# An antibody Fv against an Asgard thioredoxin-like fold protein

The surface this Fv covers is mostly loop: a proline-rich turn, a stretch of small residues, and a segment mixing isoleucine with lysine, bordered by helices and strands. It belongs to a thioredoxin-like fold domain-containing protein from the Asgard group. All structures and binding effects here are model predictions, and experiments could show otherwise.

Target, possibly one domain of the protein: MRLELLLAAPPTRRCKALEEMFKQFVSENPKLKLDIYYAGTACSIPTTRGFKKTINKTIKIPMAFINGKPIPKELHNDIEKIRAILSEEFSKGESNWDD

Starting design: VH: EVQLVESGGALVQPGRSLRLSCAASGFKVSDNNMHWVRQAPGKGLEWVSGIMFDGRKSGYADSVKGRFTISRDNAKNSLYLQVNSLRAEDTALYYCVKLSRGGDDDDDELHMTAYWGQGTLVTVSS VL: DIVMTQFPLSLPVTPGEPASISCRSSQSLLKFSPFQFLDWYLQKPGQSPQLLIYLVENRASGVPDRFSGSGSGTDFTLKISRVEAEDVGVYYCMQGTIPLTFGQGTRLEIK

Binder residues are marked HC (heavy chain) or LC (light chain), and unmarked residues are the target's. Numbering is sequential along each chain. Initially, CDR-H3 spans A9, R13, R14 and I59 to I61, while CDR-L1 covers L6, A39, G40, C43, T47 and F51. Each step is compared with the reference, the best design so far.

## 1. HC D104N + HC L110T + LC G96Q

HC D104 hydrogen-bonds to R14 through its backbone, HC L110 packs on I61 and pairs backbones with I59, and LC G96 grazes G40. Predicted affinity is far lower, and no reliable pose emerges. Putting polar threonine against isoleucine is one possible cause among these replacements.

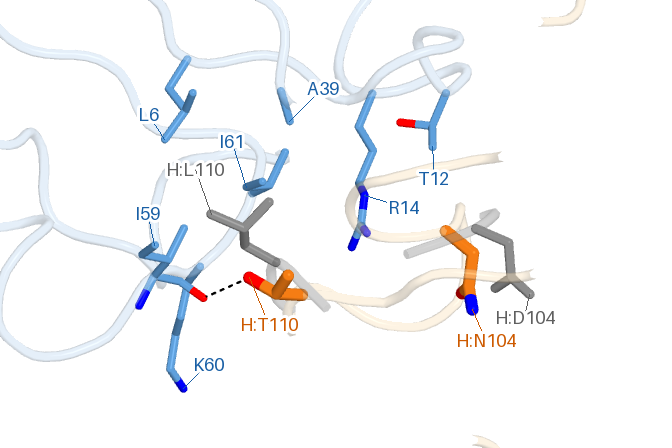
HC L110T and HC D104N near R14, I59 and I61, with old side chains gray, new ones orange and target residues blue. Only one of the repeated predictions is pictured each time, with dashes for its possible hydrogen bonds; some don't hold up in repeat predictions, and the text doesn't count them.

## 2. HC F53Y + HC E109D + LC T97P

HC F53 rests on P10, P11 and Y38, HC E109 forms a salt bridge with K60, and LC T97 meets A42. The combination is expected to hurt. The pose is too uncertain to show which change matters.

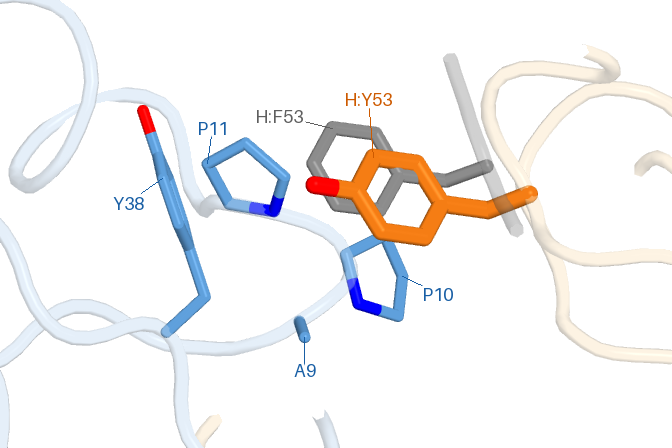
HC F53Y beside P10, P11 and Y38.

## 3. HC R101Y

HC R101 makes a backbone hydrogen bond with A9 and lies against A39. The replacement is predicted to be deleterious. Tyrosine keeps these contacts and adds G40, while HC F53 gains A9, so the contacts leave the loss unexplained.

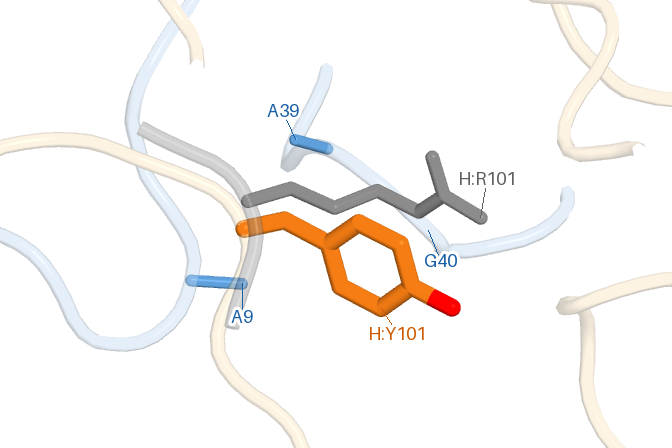
HC R101Y with A9, A39 and G40.

## 4. HC F53V + HC L110N + LC I98V

HC F53 covers the proline turn and Y38, HC L110 sits on I61, and LC I98 brushes G40. Together the replacements are expected to hurt badly. No dependable pose results, but all shrink hydrophobic side chains, which plausibly weakens packing.

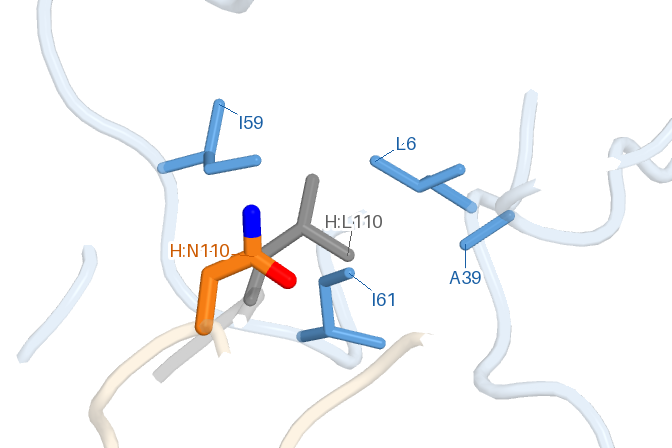
HC L110N near L6, A39, I59 and I61.

## 5. LC E57G

LC E57, in CDR-L2, has no lasting contact with the target. Predicted affinity is lower with glycine, which makes none either. Lost long-range attraction to this basic surface or a looser loop could be responsible.

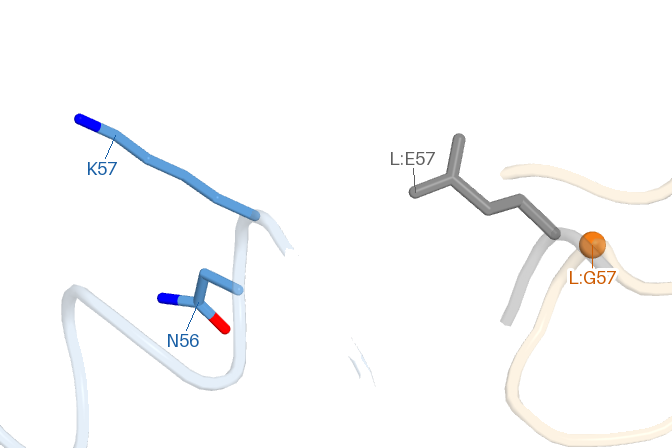
LC E57G with N56 and K57.

## 6. HC G102T + LC F37Y + LC I98P

HC G102 just reaches A8, LC F37 lies over A39 and G40, and LC I98 skims G40. This set is expected to help and becomes the reference.

HC T102 packs on P10 and hydrogen-bonds to its backbone. LC Y37 keeps the ring packing and adds a hydrogen bond to the G40 backbone, while LC P98 remains marginal. HC D108 gains a salt bridge with K73 as HC E109 loses its own with K60. Satisfying exposed backbone groups may explain the gain, though no replacement is isolated.

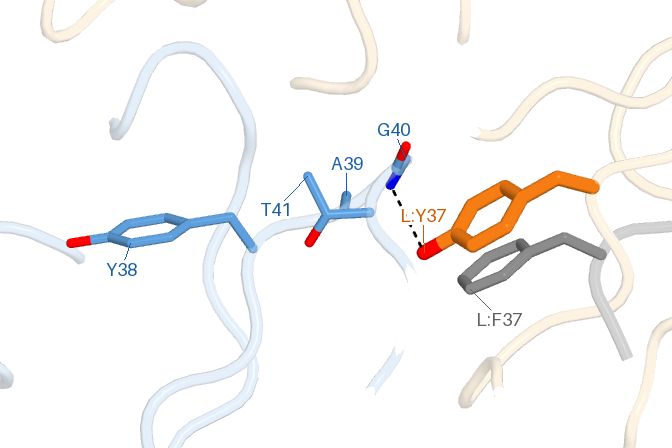
LC F37Y against A39 and G40.

## 7. LC Y37E

LC Y37 both covers A39 and G40 and bonds to the G40 backbone. Glutamate here is predicted to be deleterious. The hydrogen bond survives but the packing goes, suggesting that the flat ring matters against these small residues.

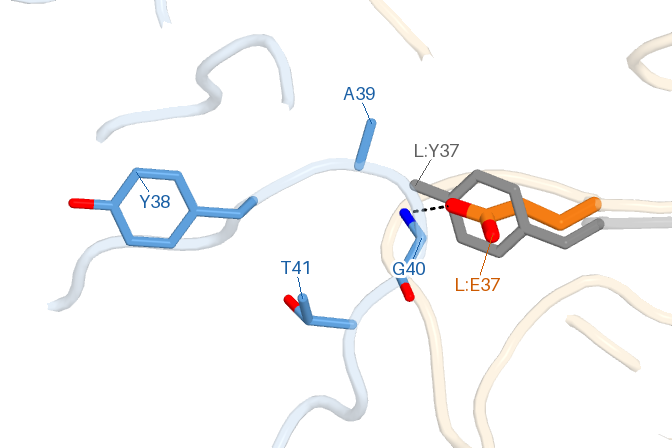
LC Y37E beside A39 and G40.

## 8. HC R101Y + LC F35I

HC R101 contacts A9 and A39, and LC F35 packs on L6, I55 and I59. The pair is predicted to be neutral, so the reference stands. HC Y101 again adds G40, while LC I35 holds L6 and I59 without I55. Opposing effects may be cancelling.

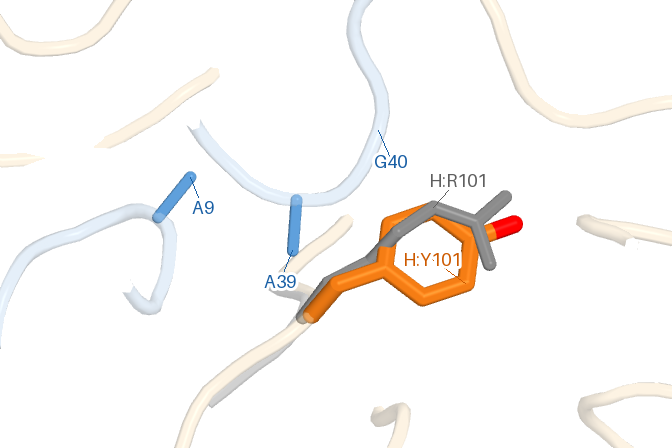
HC R101Y near A9, A39 and G40.

## 9. LC F35I

LC F35 occupies the aliphatic patch of L6, I55 and I59. With this replacement alone, predicted affinity is higher, and the design becomes the reference. Isoleucine keeps the whole patch, and neighboring LC P34 shifts from L6 onto K52 and I55. The smaller, branched side chain probably lets CDR-L1 settle against that helix.

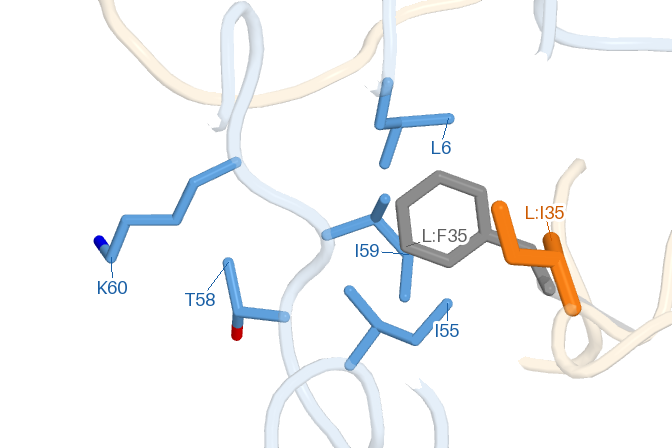
LC F35I among L6, I55 and I59.

## 10. HC S100K + LC L55S

HC S100 lightly contacts A9 and P10, and LC L55 is at the edge of I59. The pair is predicted to be strongly deleterious, with no trustworthy pose. Lysine may crowd the turn, or serine may remove support from nearby loops.

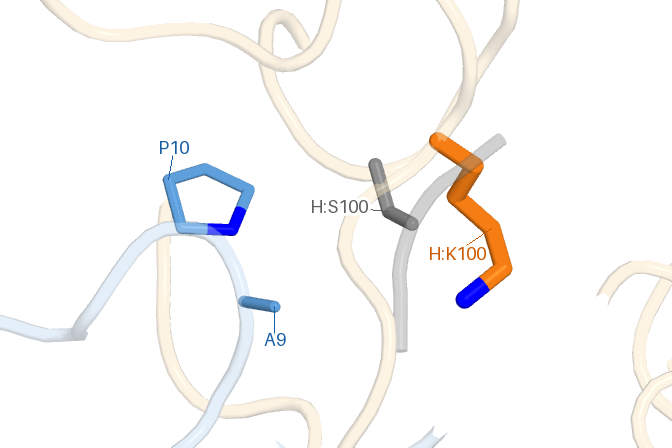
HC S100K beside A9 and P10.

## 11. LC Y37D + LC P98R

LC Y37 packs and hydrogen-bonds at A39 and G40, and LC P98 grazes G40. Predicted affinity is much lower. LC D37 hardly reaches G40, LC R98 only brushes A42, and CDR-L1 loses K52 and I55. Aspartate seems too short to replace either the ring or its hydroxyl, though arginine may share the blame.

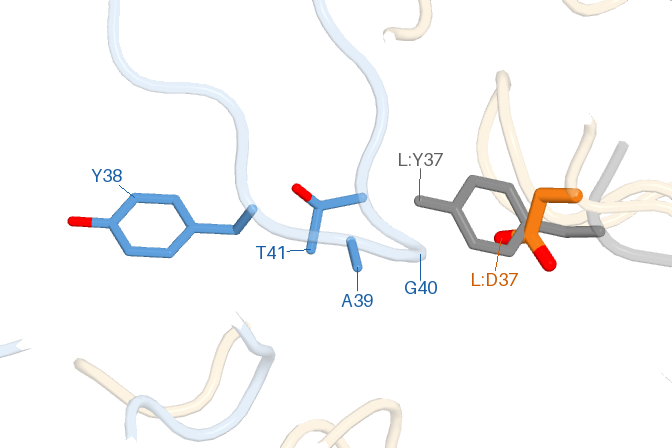
LC Y37D with A39 and G40.

## 12. LC T97N

LC T97 packs on T41 and A42. Asparagine is expected to hurt. It makes no stable contact, and the backbone hydrogen bond between LC F32 and C43 disappears. Threonine's compact, methyl-bearing side chain probably fits this loop better.

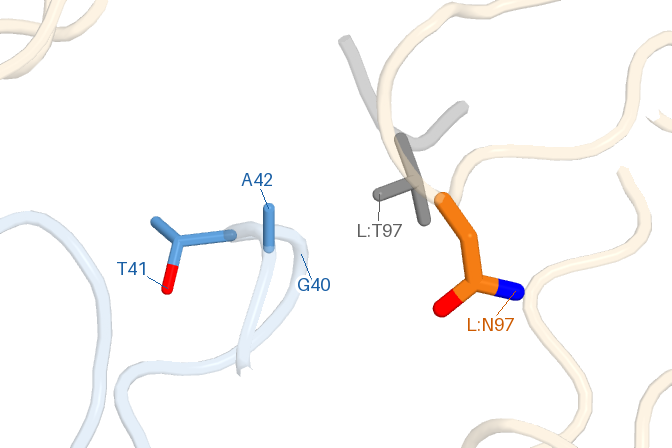
LC T97N near G40, T41 and A42.

## 13. HC D108W

HC D108 forms a salt bridge with K73 and a backbone hydrogen bond with I61. The replacement is predicted to be neutral and is not carried forward. Tryptophan preserves the backbone bond and spreads over R14, P62, H76 and N77, apparently trading charge pairing for packing of similar value.

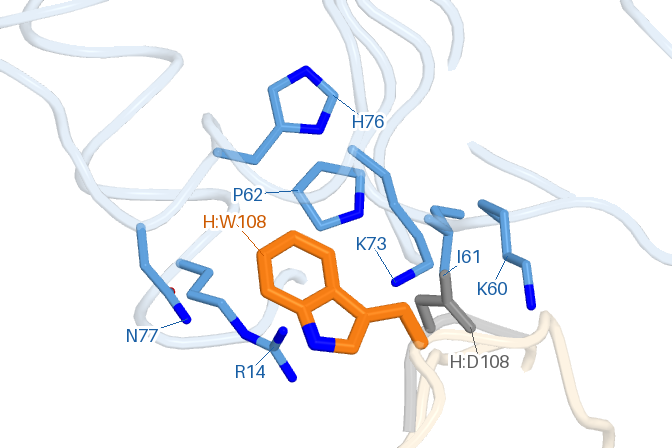
HC D108W among R14, I61, P62, K73, H76 and N77.

## 14. HC D105M + HC L110A

HC D105 pairs with the charge of R13 and bonds to the R14 backbone, while HC L110 packs on A39, I59 and I61. Predicted affinity falls sharply, and the pose becomes unreliable. Losing the acid, emptying a hydrophobic site, or both could account for it.

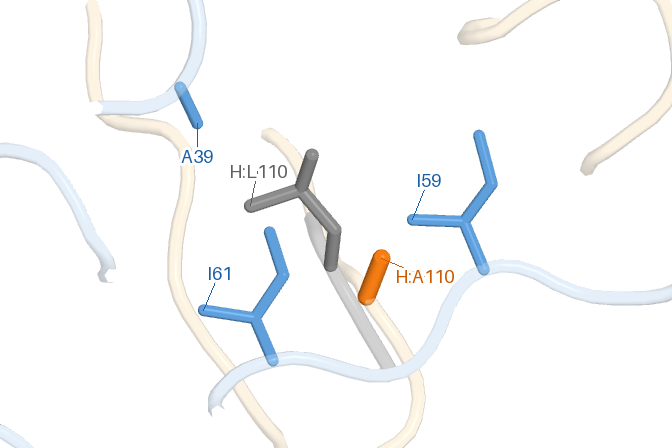
HC L110A beside A39, I59 and I61.

## 15. LC S33K + LC I35P

LC S33 skims C43, and LC I35 contacts L6, I55 and I59. These replacements are expected to hurt. Lysine finds no lasting partner, and proline retains the isoleucines but loses L6. Shorter reach or an altered loop shape may be the cost.

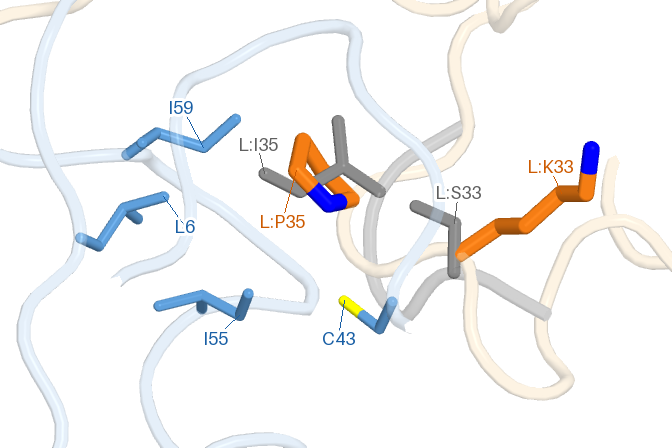
LC I35P and LC S33K with L6, C43, I55 and I59.

## 16. LC I35W + LC G96I

LC I35 fills the aliphatic patch, and LC G96 lies just within reach of G40. The combination is predicted to be highly deleterious. Both add bulk, so crowding is plausible, but there is no credible pose to confirm it.

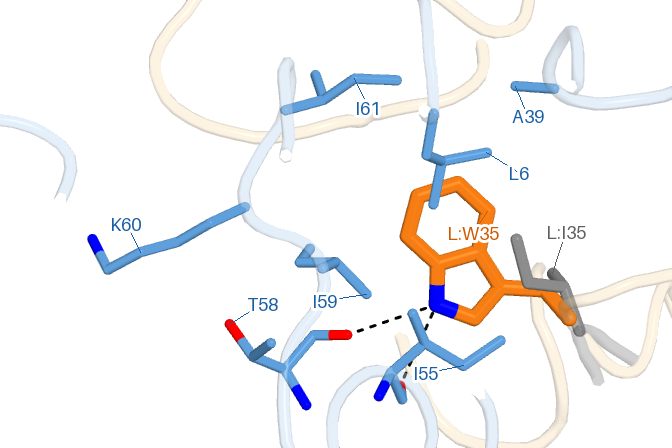
LC I35W near L6, I55 and I59.

## 17. HC D31Q + HC D105R + LC Y37I

HC D31 brushes P10, HC D105 engages R13 and R14, and LC Y37 covers A39 and G40. Predicted affinity is lower. HC Q31 stays peripheral, HC R105 disengages, and LC I37 keeps only packing on G40. Repulsion between arginines and loss of the tyrosine could each contribute.

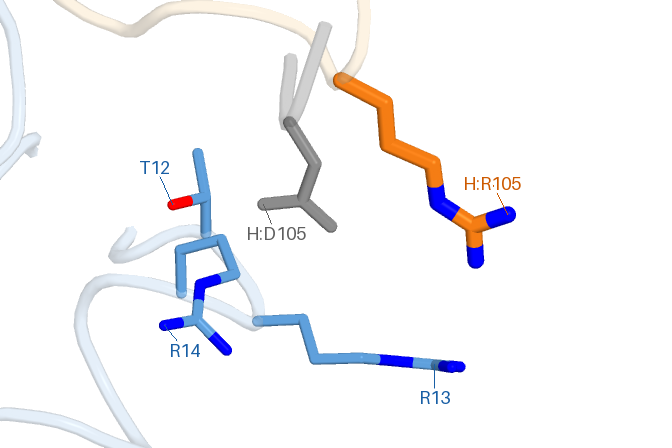
HC D105R beside T12, R13 and R14.

## 18. HC G103P + HC L110M

HC G103 grazes T12, while HC L110 packs on A39, I59 and I61 and pairs backbones with I59. The pair is predicted to be beneficial and becomes the reference.

Proline packs on T12 and I61, and methionine preserves leucine's contacts. HC D107 gains a backbone hydrogen bond to K60, although the HC T102 bond to P10 and the HC D105 salt bridge with R13 are lost. Proline may stiffen CDR-H3 while methionine adapts to the site, but their effects are not separated.

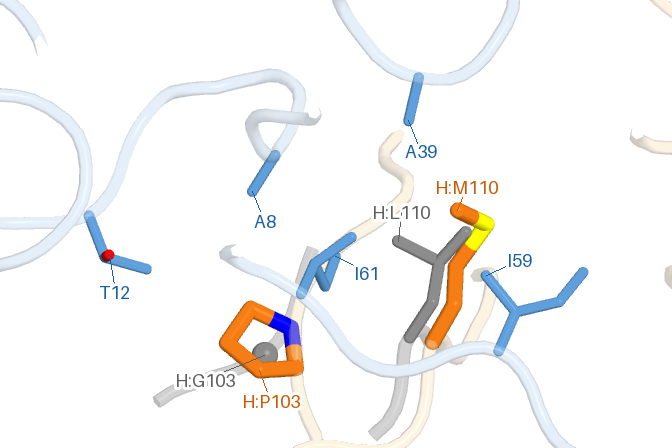
HC L110M and HC G103P with T12, A39, I59 and I61.

## The final design

The best design comes from step 18 and carries HC G102T + HC G103P + HC L110M + LC F35I + LC F37Y + LC I98P. Its predicted affinity is far higher than at the start, and its interface is modelled with confidence.

Final sequences: VH: EVQLVESGGALVQPGRSLRLSCAASGFKVSDNNMHWVRQAPGKGLEWVSGIMFDGRKSGYADSVKGRFTISRDNAKNSLYLQVNSLRAEDTALYYCVKLSRTPDDDDDEMHMTAYWGQGTLVTVSS VL: DIVMTQFPLSLPVTPGEPASISCRSSQSLLKFSPIQYLDWYLQKPGQSPQLLIYLVENRASGVPDRFSGSGSGTDFTLKISRVEAEDVGVYYCMQGTPPLTFGQGTRLEIK

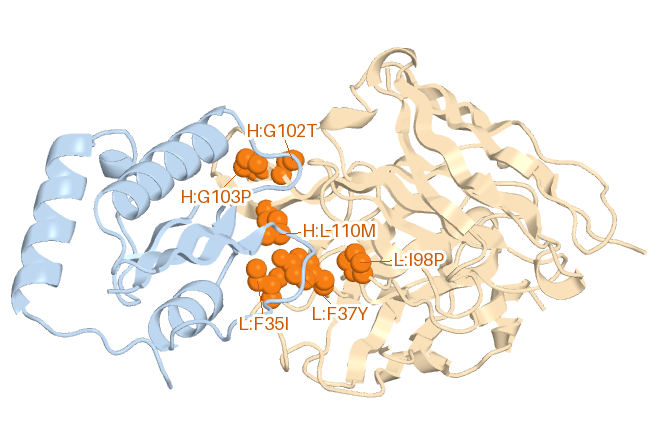
The final complex, with the target pale blue, the binder pale orange and side chains that differ from the start as orange spheres.

## What the target wants

The predictions favor close hydrophobic packing supported by backbone hydrogen bonds. Against A39, I59 and I61, they prefer methionine or leucine at HC 110. The L6, I55 and I59 patch suits isoleucine at LC 35, with LC P34 against the helix. A39 and G40 suit tyrosine at LC 37, with threonine at LC 97 nearby.

Along A8 to T12, the favored arrangement is HC F53, HC R101, HC T102 and HC P103. Backbone bonds from HC 101, HC 108 and HC 110 to A9, I61 and I59 anchor CDR-H3. Its acids complement the basic rim, although HC 108 tolerates tryptophan.

The predictions argue against tyrosine at HC 101, acids at LC 37, asparagine at LC 97 and glycine at LC 57. On weaker evidence from combined replacements, they also disfavor small or polar residues at HC 110, proline or tryptophan at LC 35, removing the acid at HC 105, and added bulk at HC 100 or LC 96.